Mutating a minibinder against archaeal ribosomal protein uL30

The target was the large ribosomal subunit protein uL30 from Archaea.

Target sequence: MSGIIAVLRVRGEIGIKPQIKTTLDLMKLHRKHRLILLKNTPSNKGMIDKVKDYCTFGEVDQETIIKLLSERGRLPGNNRLTEKYVKDKTKLSIKDFSENFILGKSGLKDIEGLKKFFKLHPPIGGFERLGIKKPFTRGGVLGYRGKEMNKLVQKMI

Starting binder sequence: DEVVNLLLNLLSQLSEDEIKEFFEYYIRQMKKKGIEVDEENYKKQLRIQDKLIKVVKDGEPYEKHKDEIDDFFSDDPDDYEYMIKTLLEFMNQ

All structures here were modeled, so every effect on binding is a prediction rather than a measurement.

Round 1 tested D79Q in the binder, which ranked worse than the starting design. D79, in helix 5, had formed a salt bridge with target K115, whereas glutamine only rested against that lysine. Losing the charge pair was the likely cost, although binder I35 also lost contact with target P76. The starting design remained the current lead.

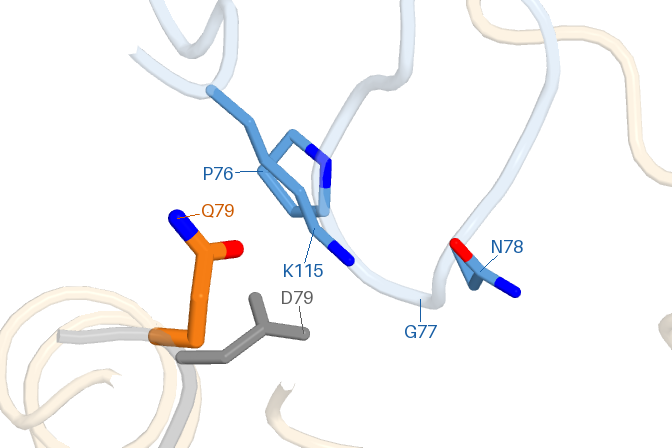
Binder mutation D79Q, with the old side chain in gray, the new one in orange, and target P76, G77, N78 and K115 in blue. The close-ups each come from a single predicted structure, whose polar contacts are dashed; the text goes by what most predictions agree on, which may be fewer bonds.

Round 2 combined V37S, D71W and Y82W and was predicted to be neutral. In a loop, S37 gained a hydrogen bond to target N79. In helix 4, W71 traded a salt bridge with target K119 for packing and a backbone hydrogen bond with target N78, while W82 in helix 5 lay against target P76 as tyrosine had. Elsewhere, binder Q45 gained hydrogen bonds and binder S74 lost its hold on target K115 and F117. Gains and losses may have canceled, and the set was not kept.

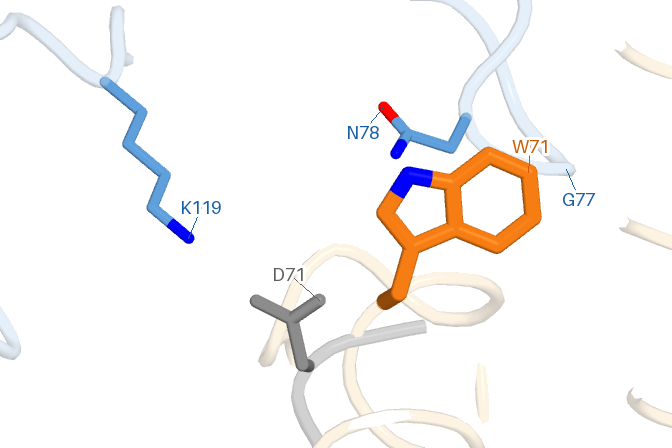
D71W beside target G77, N78 and K119.

In round 3, F72M, S74P and D78G together scored below the current lead. Loop residue S74 had made a backbone hydrogen bond to target R34 and a hydrogen bond to target K115. Proline, which has neither an amide hydrogen nor a hydroxyl, kept only the contact with target F117. G78 in helix 5 gave up a salt bridge to target K28, and binder D75 lost its bridge to target R34. Position 72 in helix 4 stayed marginal. The lost polar contacts plausibly explained the result, but no single mutation could be blamed.

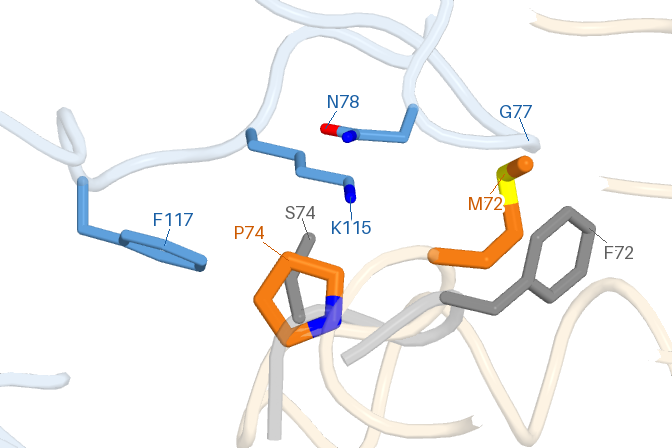
S74P and F72M with target G77, N78, K115 and F117.

Round 4 tried K33A in helix 2, and the ranking was essentially unchanged. This position hydrogen-bonded to target K89 through its backbone, which alanine could do as well as lysine. The long side chain appeared dispensable, though the mutation was not adopted in this round.

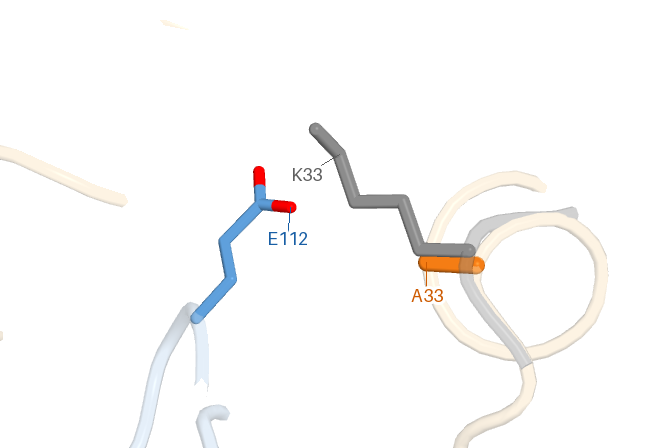
K33A shown with target E112.

F72W, in round 5, was predicted to be neutral. Phenylalanine had only grazed target G77 and N78, and the larger tryptophan ring settled against both. Added contact did not by itself improve the design, so F72 stayed.

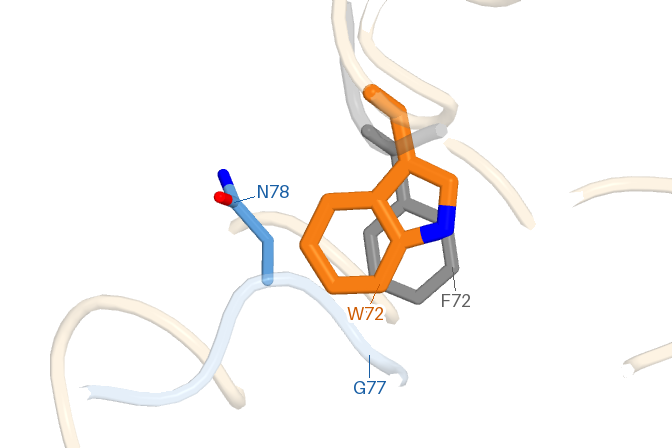
F72W next to target G77 and N78.

Round 6 introduced S74D, and the predicted effect was positive. Aspartate preserved the backbone hydrogen bond to target R34 and the packing with target F117. Where serine had hydrogen-bonded to target K115, the carboxylate formed salt bridges with target K115 and K119. A polar group able to engage that additional lysine probably suited this basic patch better than a short hydroxyl. The S74D variant became the current lead.

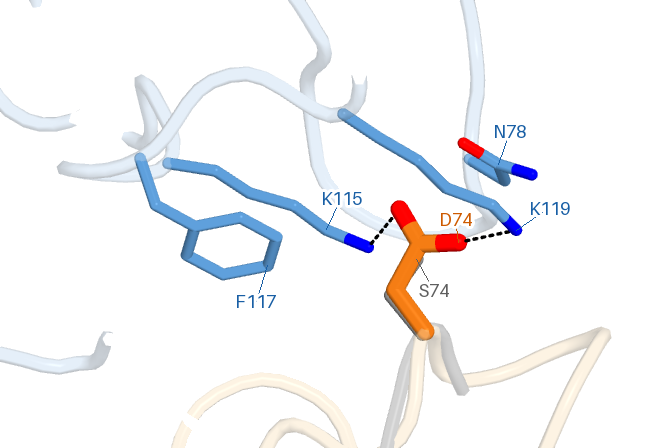
S74D among target N78, K115, F117 and K119.

Round 7 made the loop mutation I35L, which gave a large predicted loss. Leucine touched target L75, N79 and Y85 just as isoleucine had, and binder K44, Q45 and F72 even gained hydrogen bonds, so the contacts did not explain the drop. Isoleucine branches closer to the backbone and may have shaped the loop differently. I35 was retained.

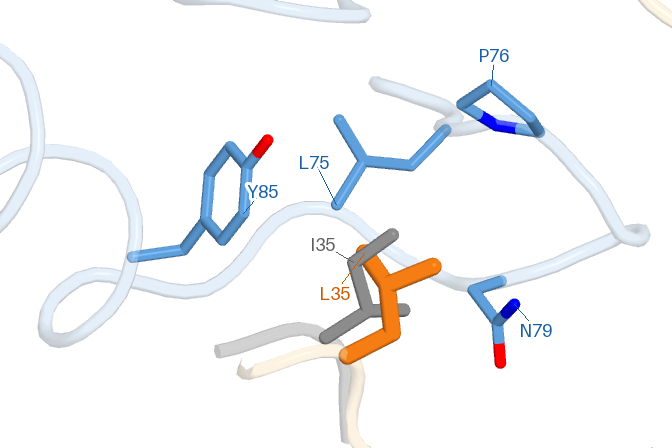
I35L with target L75, P76, N79 and Y85.

In round 8, the combination of D75S, P77K and D79W ranked far worse than the current lead. Loop residue D75 had formed salt bridges with target R31 and R34, but serine managed only a hydrogen bond to the former. K77 in helix 5 found no lasting partner. W79 spread across target R74, L75, P76, N78 and K115, at the price of the salt bridge to that lysine and a hydrogen bond to the backbone of target G77. Removing acids and adding a lysine opposite a basic surface probably outweighed the new packing.

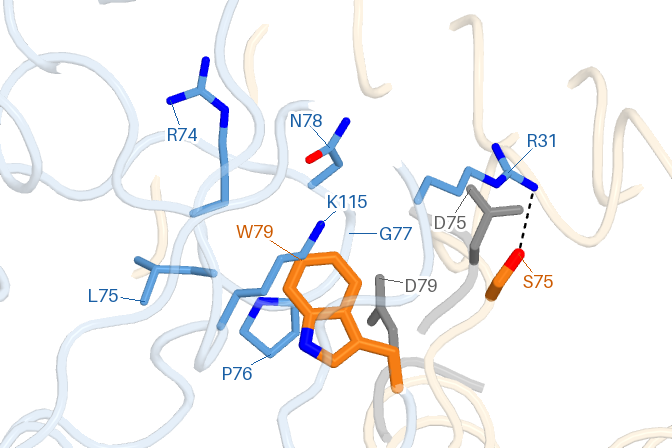
D79W and D75S with target R31, R74, L75, P76, G77, N78 and K115.

Round 9 brought together M30L, K33A and D74N, and the variant scored above the current lead. In helix 2, L30 packed against target P76, which methionine had only brushed. A33 lost the salt bridge to target E112 seen in the lead and made only light contact with target Y85 and K89. N74 exchanged its salt bridges for hydrogen bonds to target N78 and K119, while still holding target R34 and F117.

Nearby, binder Y26 hydrogen-bonded to the backbone of target G77, binder I35 regained target P76, and the backbone of binder F72 bonded to target N78. A closer fit along this target strand may have produced the gain, although the round did not isolate any one mutation. All three were carried forward.

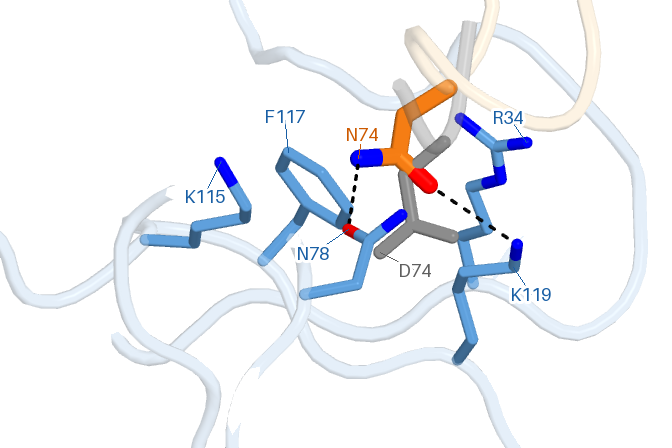
D74N amid target R34, N78, K115, F117 and K119.

Round 10 tested Q45I, D70E and D79Q, a set predicted to be strongly deleterious. The variant could not be placed reliably on the target, so its contacts could not be interpreted. In the current lead, Q45 in helix 3 and D70 in helix 4 had no stable target partners, whereas D79 paired with target K115. Removing that charge was a reasonable suspect, given round 1, but the other mutations could also have contributed.

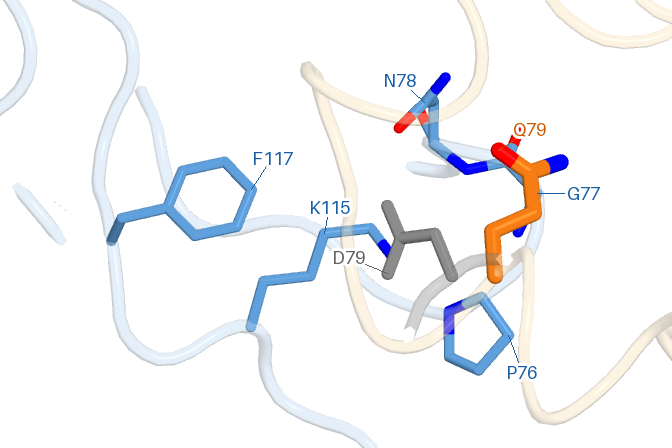
D79Q, with the variant overlaid on the earlier design's pose, near target P76, G77, N78, K115 and F117.

Round 11 applied D79Q alone, and it scored far below the current lead. Once again the salt bridge with target K115 was reduced to simple packing, and this time binder N74 also lost its hydrogen bond to target K119. The same mutation had now been unfavorable by itself in two backgrounds, which suggested that a neutral amide could not stand in for the negative charge. D79 stayed.

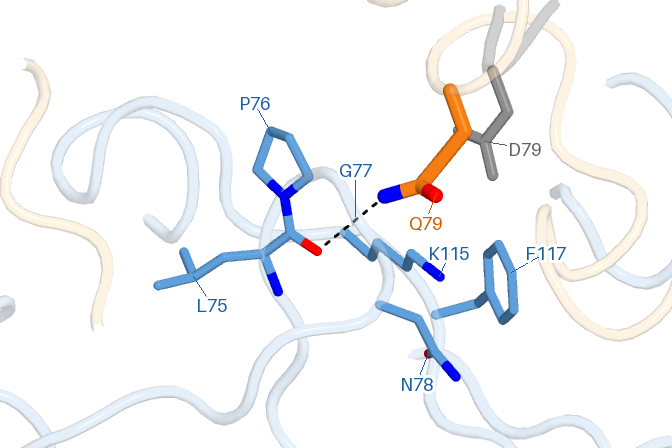
D79Q alongside target L75, P76, G77, N78, K115 and F117.

In round 12, V37I, D71G and D76E produced a predicted gain. In the loop, E76 kept the salt bridge to target K28, turned a packing contact with target H30 into a hydrogen bond, and reached target F117. I37, like valine, only skimmed target N79. G71 gave up the salt bridge to target K119, and binder Y26 lost its bond to target G77. The extra methylene of glutamate offered the most visible explanation, since it adds reach without changing charge, but its effect was not isolated. The triple mutant became the current lead.

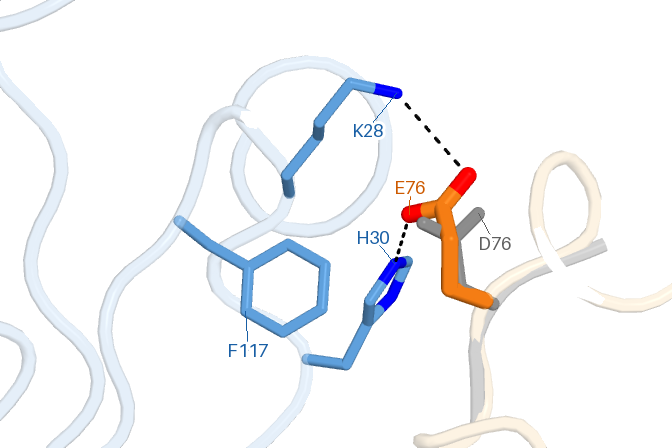
D76E facing target K28, H30 and F117.

Round 13 restored aspartate with N74D, which ranked far worse. The salt bridges to target K115 and K119 returned, but target N78 lost its hydrogen bonds to both binder position 74 and the backbone of binder F72. Asparagine can donate a side-chain hydrogen bond as well as accept one, while a carboxylate can only accept. Read with round 6, this suggested that aspartate improved on serine by engaging target K119, and that asparagine, at least in this background, did better still by also engaging target N78. N74 was kept.

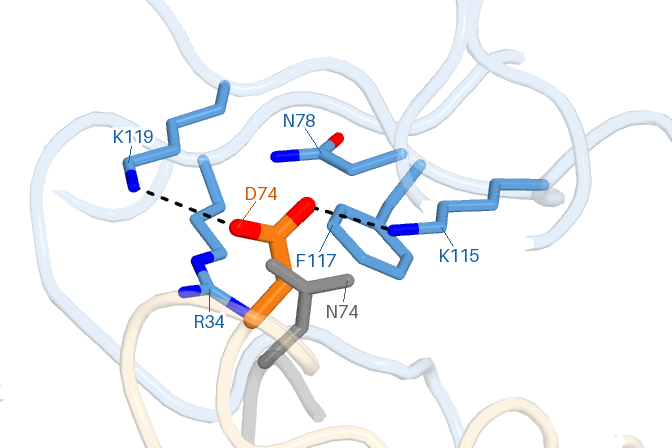
N74D with target R34, N78, K115, F117 and K119.

Round 14 combined K44Q with the reversions G71D and E76D, and the predicted effect was negative. Q44 in helix 3 made only glancing contact with target N78, and D71 did not recover its salt bridge to target K119. D76 still paired with target K28 but lost target H30 and F117. This fitted a preference for the longer acid at position 76 without proving it, and the set was discarded.

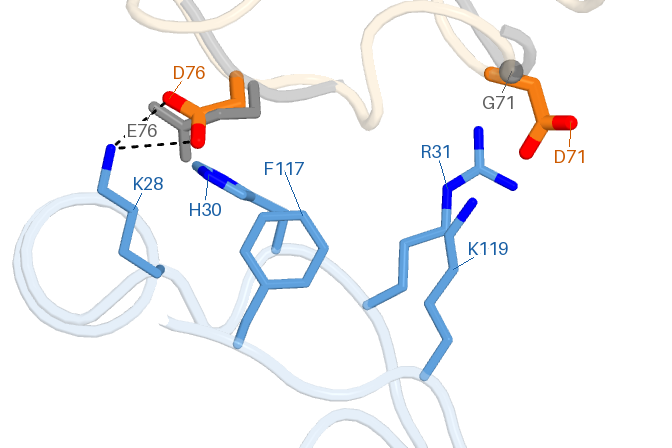
E76D and G71D with target K28, H30, R31, F117 and K119.

D70E, tested alone in round 15, gave a large predicted loss. Neither acid made a persistent contact with the target, so the interface offered no explanation. The result did show that D79Q need not have been the only harmful mutation in round 10. D70 was retained.

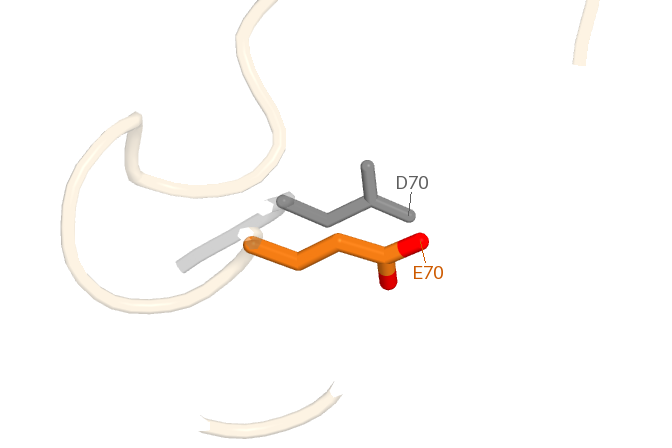
D70E, with no target residue near enough to be drawn.

Round 16 tried A33P, I37G and D79F, which together scored far below the current lead. No dependable model of the complex emerged. In the lead, the backbone of A33 bonded to target K89, I37 lay at the edge of target N79, and D79 paired with target K115. Proline may have distorted helix 2, glycine may have loosened the loop, and phenylalanine could not supply a charge, but these possibilities could not be separated.

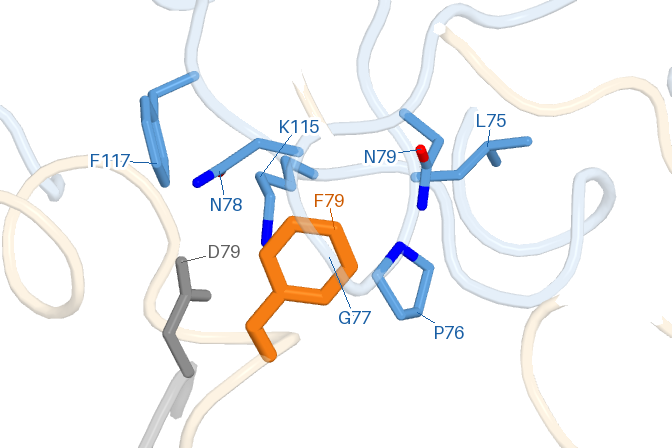
D79F, with the variant superimposed on the earlier design's pose, near target L75, P76, G77, N78, N79, K115 and F117.

The best design overall was the lead from round 12. It differed from the start by M30L, K33A, V37I, D71G, S74N and D76E, ranked far better than the start, and had a confidently predicted interface.

Final binder sequence: DEVVNLLLNLLSQLSEDEIKEFFEYYIRQLKKAGIEIDEENYKKQLRIQDKLIKVVKDGEPYEKHKDEIDGFFNDEPDDYEYMIKTLLEFMNQ

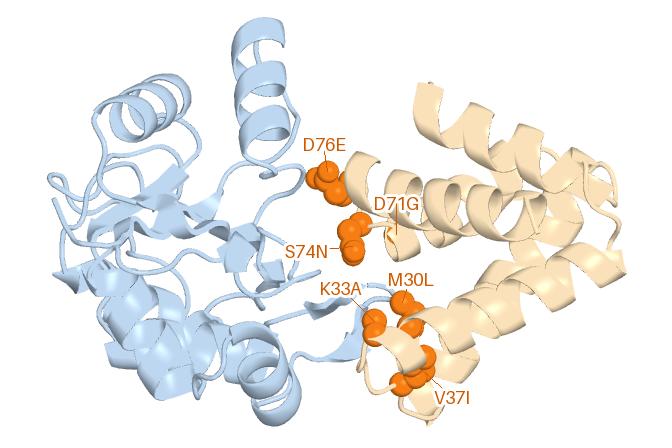
The whole final complex, with the target in pale blue, the binder in pale orange, and side chains that differ from the start as orange spheres.

Against this target, the predictions favored acidic side chains placed precisely opposite its basic residues. Binder D75 paired with target R31 and R34, binder E76 and D78 with target K28, and binder D79 with target K115. The evidence was firmest for D79, while the others, including the longer acid at 76, were tested only in combinations. More negative charge was not always better. Binder position 74 did best with asparagine, which hydrogen-bonded to target N78 and K119, and the best design did without the acid at 71.

The predictions also favored a close fit along the target stretch from L75 to N79. Binder L30, I35 and Y82 supplied nonpolar surface around target P76, while binder N41 and the backbone of F72 supplied hydrogen bonds to target N78. Alanine was enough at binder position 33, whose bond to target K89 came from the backbone. The changes to avoid were trading the paired acids for neutral or bulky residues, and the seemingly mild I35L and D70E. Both sets that introduced proline ranked worse, and no variant with an added tryptophan brought a predicted gain.